Client: The target is a DNA-binding helix-turn-helix protein from Anaerofustis stercorihominis, possibly just one domain of it. Target sequence: MHAIYKSDTSLISAITKRIIRISEERKISIHSLAESSGIPPTTVYSLFDGKSQNPGIGVIYSLSRALDMKMDEFFSCDEMEELYKSELK
The binder is a nanobody of 119 residues, numbered straight along the chain. Starting sequence: QVQLQESGGGLVQAGGSLRLSCAASGSIDDLVLVGWYRQAPGKLRELVAAITRLGITFYADSVKGRFTISRDNAKNTVYLQMNSLKAEDTAVYYCNADGPEDDEPYEYWGQGTQVTVSS

Predicted structure:
Amino acid sequence: MHAIYKSDTSLISAITKRIIRISEERKISIHSLAESSGIPPTTVYSLFDGKSQNPGIGVIYSLSRALDMKMDEFFSCDEMEELYKSELK
Amino acid sequence: QVQLQESGGGLVQAGGSLRLSCAASGSIDDLVLVGWYRQAPGKLRELVAAITRLGITFYADSVKGRFTISRDNAKNTVYLQMNSLKAEDTAVYYCNADGPEDDEPYEYWGQGTQVTVSS
Repeated sequence: MHAIYKSDTSLISAITKRIIRISEERKISIHSLAESSGIPPTTVYSLFDGKSQNPGIGVIYSLSRALDMKMDEFFSCDEMEELYKSELK
Repeated sequence: QVQLQESGGGLVQAGGSLRLSCAASGSIDDLVLVGWYRQAPGKLRELVAAITRLGITFYADSVKGRFTISRDNAKNTVYLQMNSLKAEDTAVYYCNADGPEDDEPYEYWGQGTQVTVSS
């Protein structure tokens, strides 16, 4: 159940913030990340422009692999913790 | 093609405020991610804040609670409101944008604006 919280506390918001943080930590562009993952850049950009409200798990897996991260590492982050907390009450 | 121009930099005392503007020559509606980066002498360029087309914001931990990024599509401008400025905020601030275009280019940079925070 998605609670009464605003878009800044949605699942897609948490995923995009995670991608932004990792890309900054690695000093790589979003475009470069998409290319190394084999995902078309337009597919990755759709995460940021609202055209993809529920990204496929395969997209997230491909991104995590390009980042040399296990899926659990990708989701074990402050952004996902903040999402969980925002839905408590 | 999009060109980005930063403005609003300058000299300010610690604890003061500045608002940076990034004006786009094209529509910012085509830009899915707009960010402010900064680079101090002898340091790597770092992301300060970013805003998506939908208004989702990201902030570096060092500026959370002090800086606010916003976009005004009617004015084709992205703003960075910087409050409670500290000496370590001294840097050249750059506007950067990513957008879904044809195959290239996917990324745009402004020329930068100097922010100097004096004690």
Where does it sit on the target?

Consultant: On a largely helical face. From the nanobody's CDR1, Val32 lies against the target's Tyr45, Phe48 and Asp49, and Leu33 against Ile20. From CDR2, Thr52 meets Phe48, Arg53 and Leu54 meet Asp49, Ile56 meets Ser13 and Lys17, and Phe58 meets Ile20 and Arg21. Tyr106 in CDR3 touches His31. Two framework residues, Arg45 and Leu47, use their backbones to hydrogen-bond to the target's Lys27 and Glu24. No experiment has tested any of this: the structures and the effects on binding are all model predictions.

Client: The first trial is in CDR3. Briefly: P100L and binding?

Consultant: It improves it, by prediction. Pro100 hardly reaches the target's Tyr45, whereas Leu100 packs against both Thr42 and Tyr45. Nearby, the binder's Asp98 gains a hydrogen bond to Tyr45, while Leu33 loses Ile20. A likely reason is that leucine offers a larger hydrophobic surface to this patch. Leu100 joins the baseline.

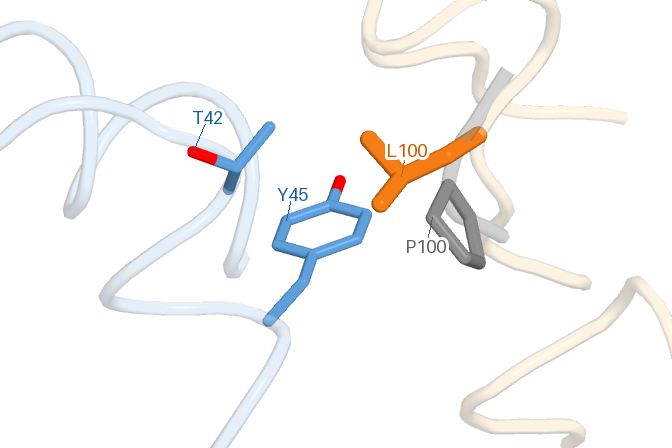
Close-up of P100L beside the target's Thr42 and Tyr45, with the old side chain in gray, the new one in orange and the target's residues in blue. These views use one predicted model apiece and draw its polar contacts as dashes; the text counts only contacts that most of the models share.

Client: Staying in CDR3, how does P105G compare with the baseline?

Consultant: It probably matches it, so Pro105 stays. In the model, Pro105 packs against the target's His31, Pro41 and Tyr45. Gly105 has no side chain to do that, but its backbone hydrogen-bonds to His31. My inference is that the new bond roughly pays for the lost packing.

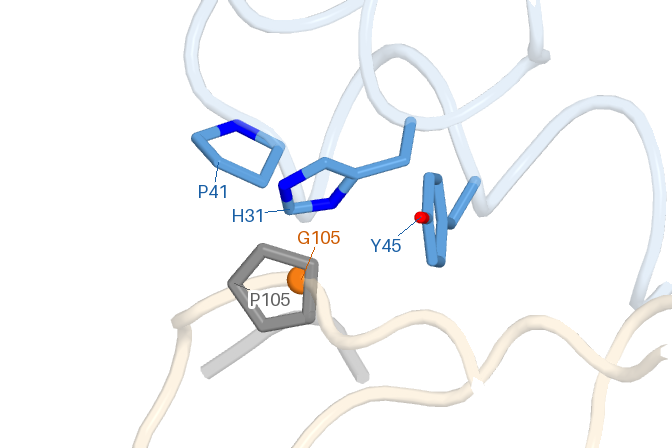
Close-up of P105G, with the target's His31, Pro41 and Tyr45.

Client: Now CDR2. Statement: I56N would impair recognition of the target. True?

Consultant: True, recognition is predicted to be impaired, and the baseline keeps Ile56. The isoleucine packs against the target's Ser13 and Lys17; Asn56 keeps only Ser13. Asparagine is polar, so it probably makes a poor substitute for a hydrophobic side chain that works by packing.

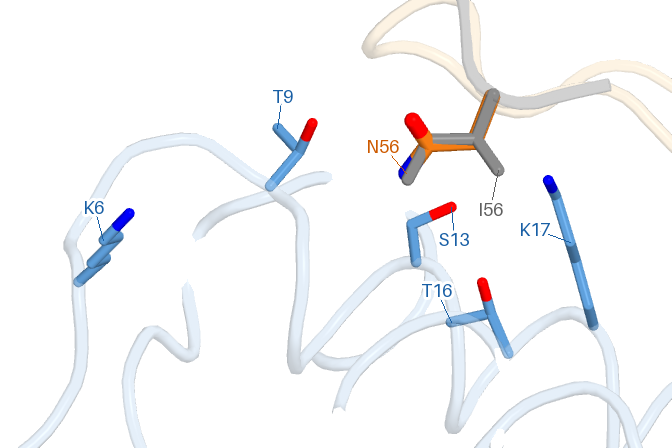
Close-up of I56N, with the target's Lys6, Thr9, Ser13, Thr16 and Lys17.

Client: One position along, does T57L have improved binding compared with the baseline?

Consultant: No, predicted binding is on a par, and Thr57 stays. Threonine and leucine alike only graze the target's Lys17. Elsewhere, the binder's Leu33 picks up Ile30 and its Glu107 picks up His31, without a visible benefit. The position seems to lie at the edge of the interface, where a larger hydrophobic side chain finds little to pack against.

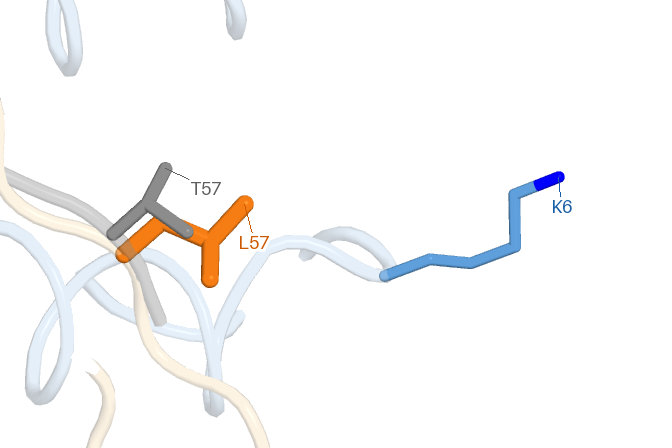
Close-up of T57L, with the target's Lys6.

Client: The next trial pairs two CDR2 substitutions, L54K and F58W. How would they change the interaction with the target?

Consultant: Together they likely wouldn't change it, so neither is adopted. Leu54 packs against the target's Asp49 and Gly50, and Lys54 keeps only Gly50. Phe58 packs against Ile20 and Arg21, and Trp58 adds Lys17. A loss at one position may be offsetting a gain at the other, but this trial can't separate them.

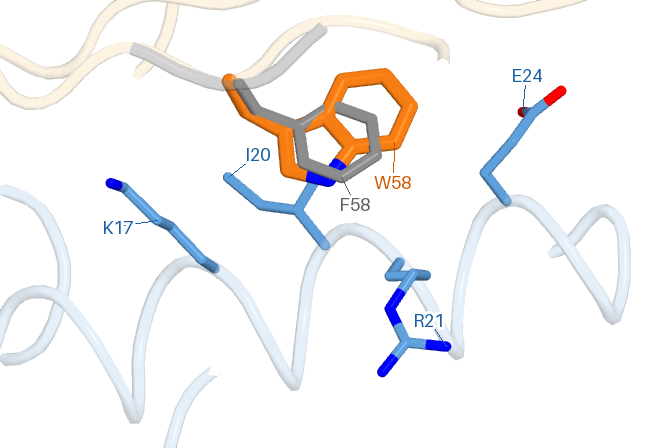
Close-up of F58W, with the target's Lys17, Ile20, Arg21 and Glu24.

Client: Briefly: L54I and binding?

Consultant: The model expects an improvement, and Ile54 enters the baseline. Leucine and isoleucine both pack against the target's Asp49 and Gly50, so the contacts don't explain the gain. The two side chains are equally hydrophobic in character and differ mainly in shape, which may be what counts here.

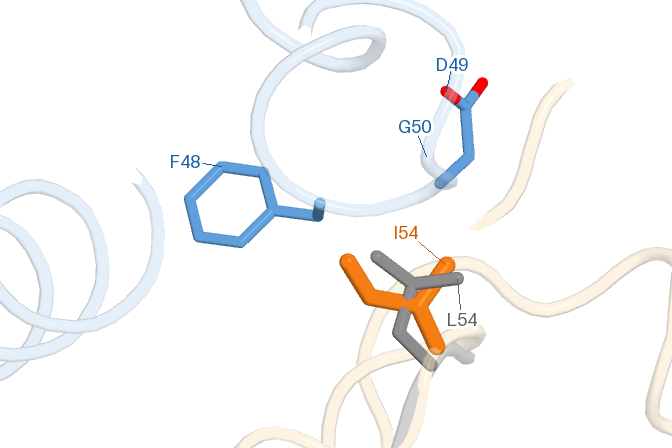
Close-up of L54I, with the target's Phe48, Asp49 and Gly50.

Client: Evaluate F58W by itself against this baseline.

Consultant: It probably performs the same, and Phe58 stays. Trp58 keeps the target's Ile20 and Arg21 and adds Lys17, but the binder's Asp61 loses its salt bridge with Arg21. The extra aromatic contact and the lost charge pairing may roughly cancel.

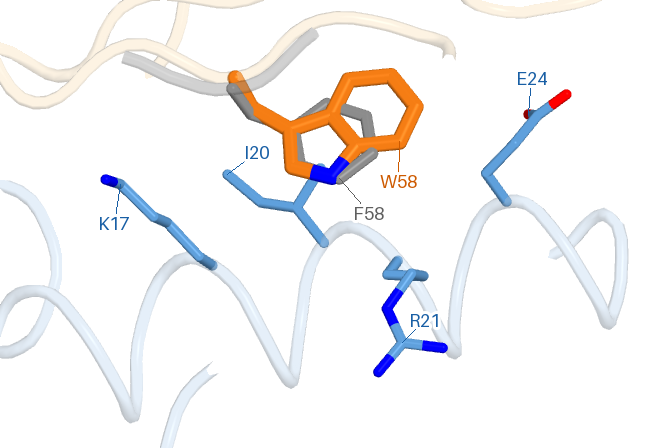
Close-up of F58W alone, with the target's Lys17, Ile20, Arg21 and Glu24.

Client: Another CDR2 pair. Statement: T52K with I54V would impair recognition of the target. True?

Consultant: True, and the predicted damage is large; Thr52 and Ile54 remain. In the baseline, Thr52 packs against the target's Phe48, and Ile54 against Asp49 and Gly50. With both replaced, the model can't place the nanobody reliably, so there are no new contacts to read. Lysine's charge may sit badly against aromatic Phe48, though the pair leaves the blame unassigned.

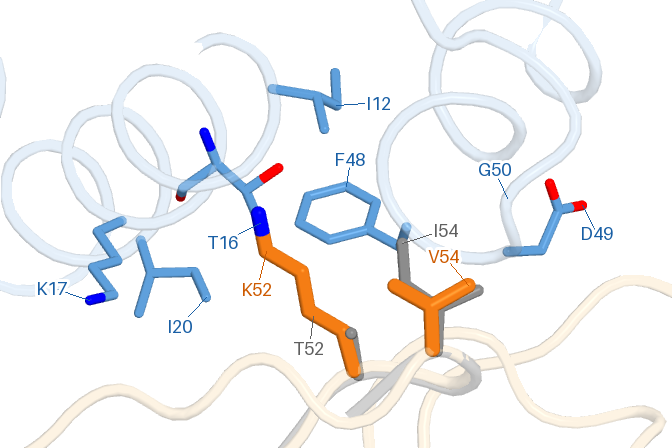
T52K and I54V laid onto the earlier design's pose, with the target's Ile12, Thr16, Lys17, Ile20, Phe48, Asp49 and Gly50.

Client: Next, V32F in CDR1 together with R53Y in CDR2. Is binding better than the baseline's?

Consultant: No, it is predicted to decline sharply, and both substitutions are dropped. Phe32 holds the same target residues as Val32: Tyr45, Phe48 and Asp49. The visible loss is at 53. Arg53 pairs backbone to backbone with the target's Phe48 and packs against Asp49, while Tyr53 only grazes the two. Losing a positive charge beside acidic Asp49 may contribute, but the trial doesn't isolate either change.

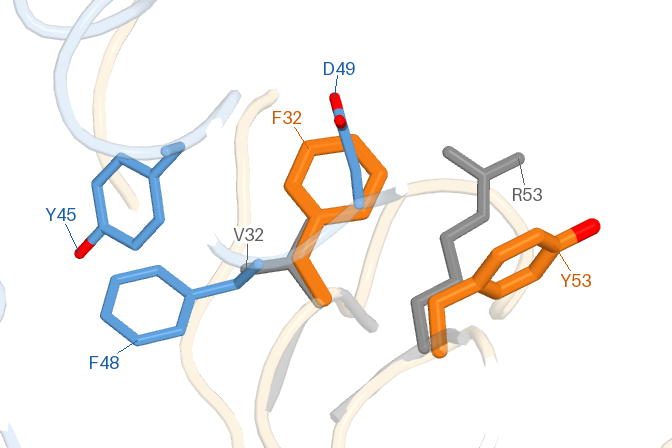
Close-up of V32F and R53Y, with the target's Tyr45, Phe48 and Asp49.

Client: How would T52Y and R53W, made together, change the interaction with the target?

Consultant: They would weaken it greatly, according to the model, so Thr52 and Arg53 stay. Tyr52 actually gains contacts: it packs against the target's Ile20, Ile30 and Phe48 and hydrogen-bonds to Glu24. But Trp53 loses the backbone pairing with Phe48 and the packing on Asp49. The whole pose shifts, and the framework's backbone bonds to Lys27 and Glu24 disappear. Two bulky aromatic side chains side by side probably can't be fitted without moving the nanobody.

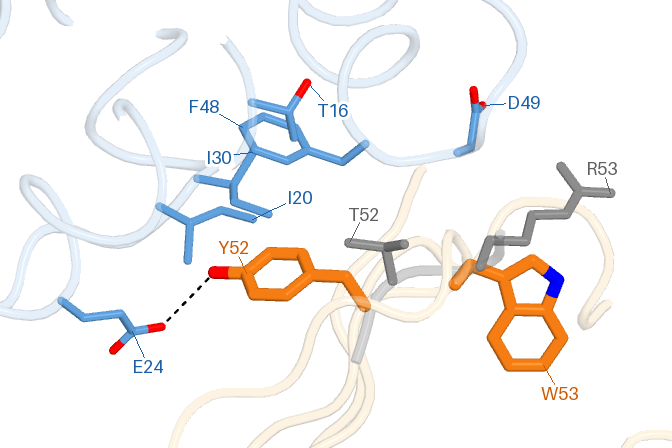
Close-up of T52Y and R53W, with the target's Thr16, Ile20, Glu24, Ile30, Phe48 and Asp49.

Client: Back to CDR3. Briefly: P105N and binding?

Consultant: Predicted to impair it, so Pro105 stays. Asn105 hydrogen-bonds to the target's His31 and still packs against His31 and Tyr45, but it loses Pro41. That loss can't be the full story, because P105G gave up all of this packing and held level. The contacts leave the difference unexplained.

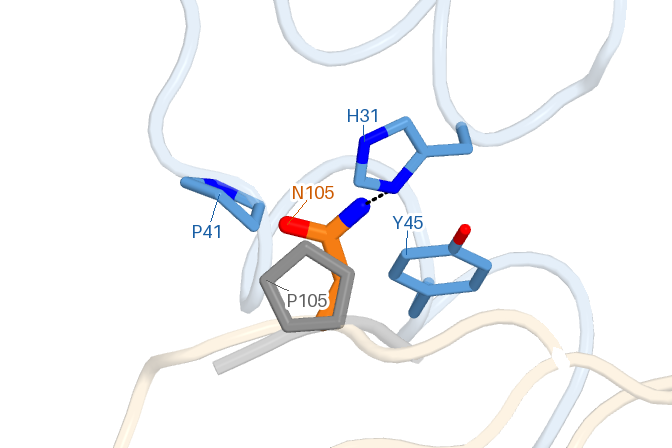
Close-up of P105N, with the target's His31, Pro41 and Tyr45.

Client: Evaluate the pair T52I and F58R in CDR2 against the baseline.

Consultant: It probably falls far short, and neither is kept. The baseline has Thr52 on the target's Phe48, and Phe58 on Ile20 and Arg21. With the pair in place, the model again finds no pose it trusts. Arg58 would bring positive charge towards the target's Arg21 and Lys17, a plausible source of repulsion, but T52I could be equally responsible.

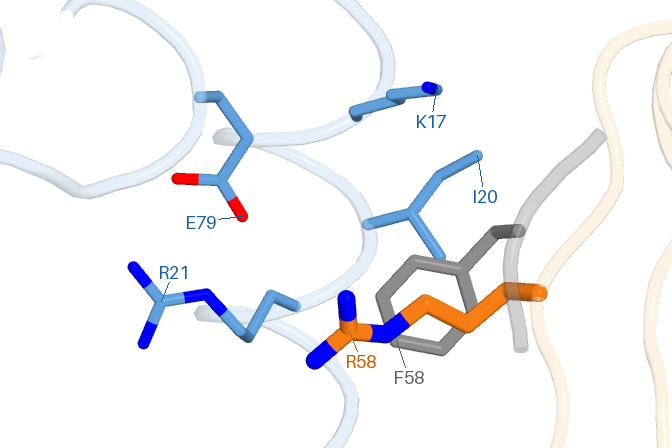
Close-up of F58R, with the target's Lys17, Ile20, Arg21 and Glu79.

Client: Statement: R53K combined with P105G would impair recognition of the target. True?

Consultant: Not true; recognition is predicted to improve, and the baseline takes both Lys53 and Gly105. Lys53 keeps what Arg53 had, the backbone pairing with the target's Phe48 and the packing on Asp49. Gly105 swaps side-chain packing for a backbone hydrogen bond to His31. Lysine preserves the positive charge near Asp49, which fits the retained contacts but not the gain itself. P105G alone was neutral on an earlier baseline, which hints at Lys53 or the combination without proving either.

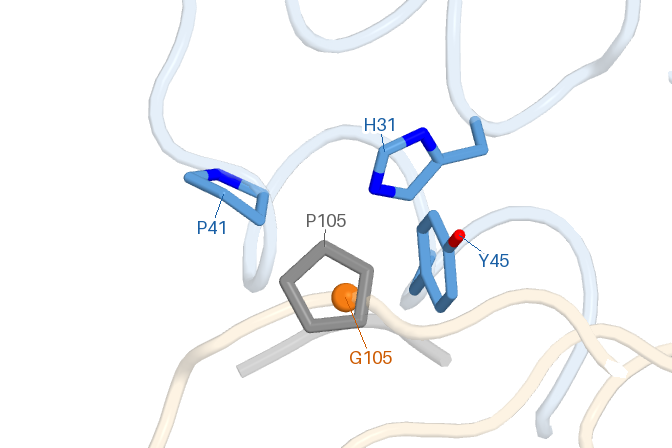
Close-up of P105G, with the target's His31, Pro41 and Tyr45.

Client: With Lys53 and Gly105 in place, does F58W now improve binding to the target?

Consultant: No, it is predicted to stay level, and Phe58 remains. Trp58 again keeps the target's Ile20 and Arg21 and adds Lys17. Both side chains are large and aromatic, which probably explains why they are interchangeable here.

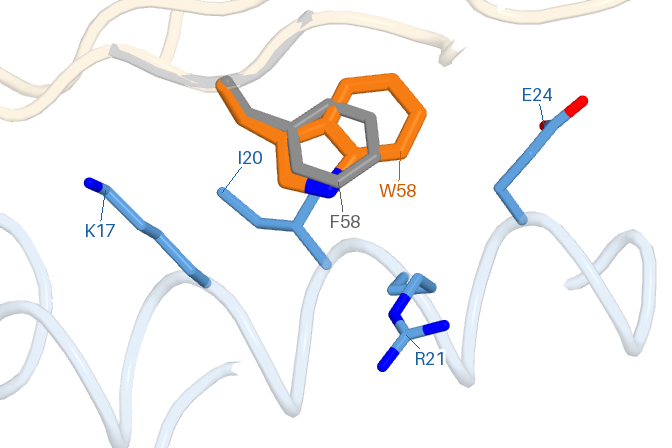
Close-up of F58W on the updated baseline, with the target's Lys17, Ile20, Arg21 and Glu24.

Client: How would I56H in CDR2 plus G105Q in CDR3 change the interaction?

Consultant: They would weaken it severely, by prediction, and both are rejected. Ile56 now packs against the target's Ile12, Ser13, Thr16 and Lys17; His56 keeps only Ser13. Gln105 packs against His31, Pro41 and Tyr45, and its side chain bonds to the backbone of His31. Lys53 also loses its backbone pairing with Phe48. Polar histidine probably can't replace isoleucine's hydrophobic packing, in line with I56N, although G105Q may share the blame.

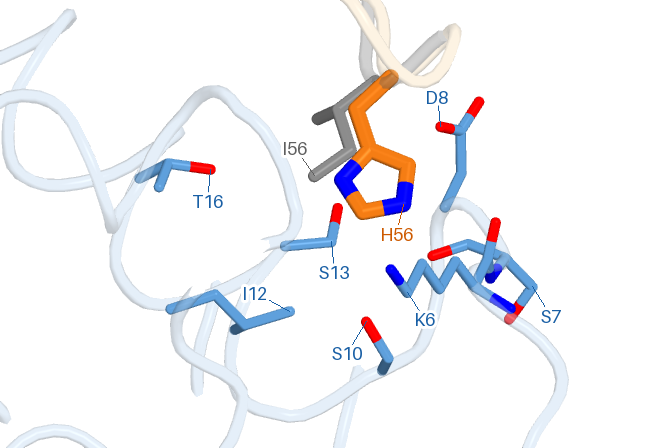
Close-up of I56H, with the target's Lys6, Ser7, Asp8, Ser10, Ile12, Ser13 and Thr16.

Client: Briefly: T57W in CDR2 with D103N in CDR3, and binding?

Consultant: The pair is expected to impair it, so Thr57 and Asp103 stay. The contacts don't show why: residue 57 only brushes the target's Asp8 and Lys17 before and after, and residue 103 packs against Thr42 either way. D103N does remove a negative charge and T57W adds considerable bulk, but nothing here tells which matters.

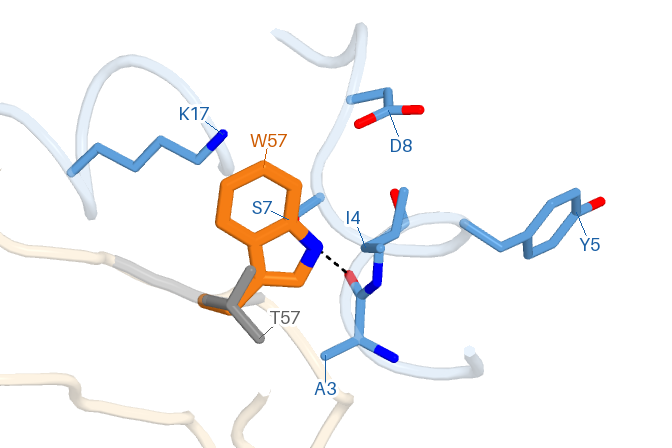
Close-up of T57W, with the target's Ala3, Ile4, Tyr5, Ser7, Asp8 and Lys17.

Client: Evaluate F58W in CDR2 with G99Q in CDR3 against the baseline.

Consultant: It probably outperforms it, and both Trp58 and Gln99 are carried forward. Trp58 adds the target's Lys17 to Ile20 and Arg21, as before. Gln99, like Gly99, barely reaches Tyr45. Since F58W alone was level on this same baseline, the predicted gain depends on Gln99, either by itself or alongside Trp58. The contacts don't reveal how it helps.

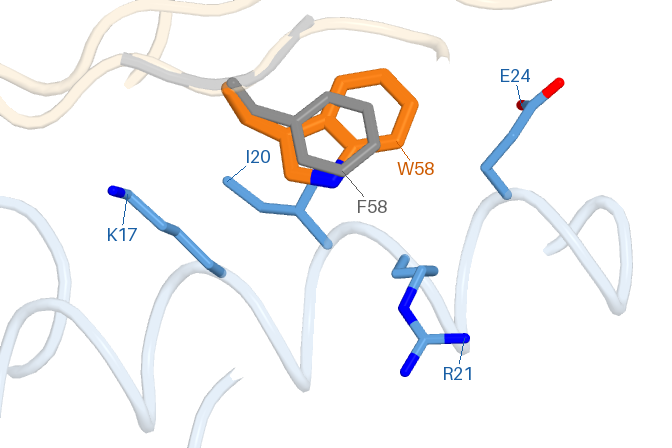
Close-up of F58W from the pair with G99Q, with the target's Lys17, Ile20, Arg21 and Glu24.

Client: Which design stands as the best overall?

Consultant: This last one, predicted to bind far better than the start. It carries P100L, L54I, R53K, P105G, F58W and G99Q. Final sequence: QVQLQESGGGLVQAGGSLRLSCAASGSIDDLVLVGWYRQAPGKLRELVAAITKIGITWYADSVKGRFTISRDNAKNTVYLQMNSLKAEDTAVYYCNADQLEDDEGYEYWGQGTQVTVSS

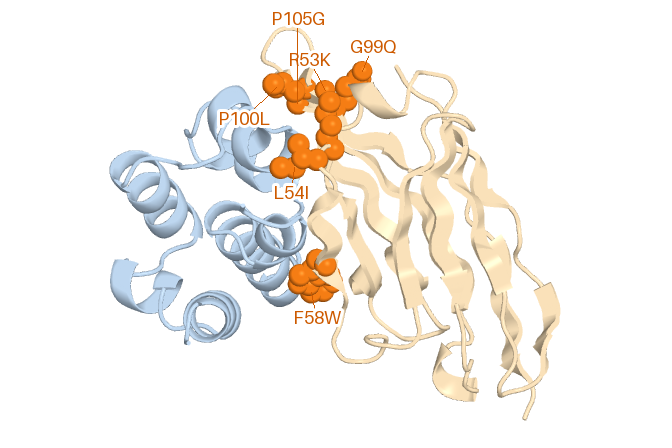
The whole final complex, with the target in pale blue, the binder in pale orange and the side chains that differ from the start as orange spheres.

Client: So what does this target want from a binder?

Consultant: The predictions favor a hydrophobic CDR2 with one positive charge. At 56, keep isoleucine against the target's Ser13, Thr16 and Lys17: asparagine alone did worse, and histidine did far worse in company. At 54, isoleucine is preferred to leucine. At 58, use a large aromatic, phenylalanine or tryptophan; arginine appeared only in a failing pair.

At 53, choose lysine or arginine, which pair with Phe48's backbone and sit on Asp49. Tyrosine and tryptophan lost that hold, each in a pair predicted to be far worse. Leave threonine at 52 against Phe48: lysine, tyrosine and isoleucine all came with steep predicted losses, though never tested alone.

In CDR3, leucine at 100 suits the patch of Pro41, Thr42 and Tyr45. At 105, glycine is a sound choice, bonding to His31 through its backbone; proline was level with it in the one direct comparison, asparagine did worse than proline, and glutamine is doubtful. Glutamine at 99 looks helpful alongside Trp58, for reasons the contacts don't show.

Position 57 gains nothing from leucine, and tryptophan there is suspect, as is losing the acid at 103. Val32 and Leu33 supply hydrophobic contact around Tyr45, Phe48 and Ile30. Finally, protect the framework's backbone bonds to Lys27 and Glu24: they vanished when the pose shifted. The general caution is to avoid polar replacements at the packed CDR2 positions and crowding around 52 and 53.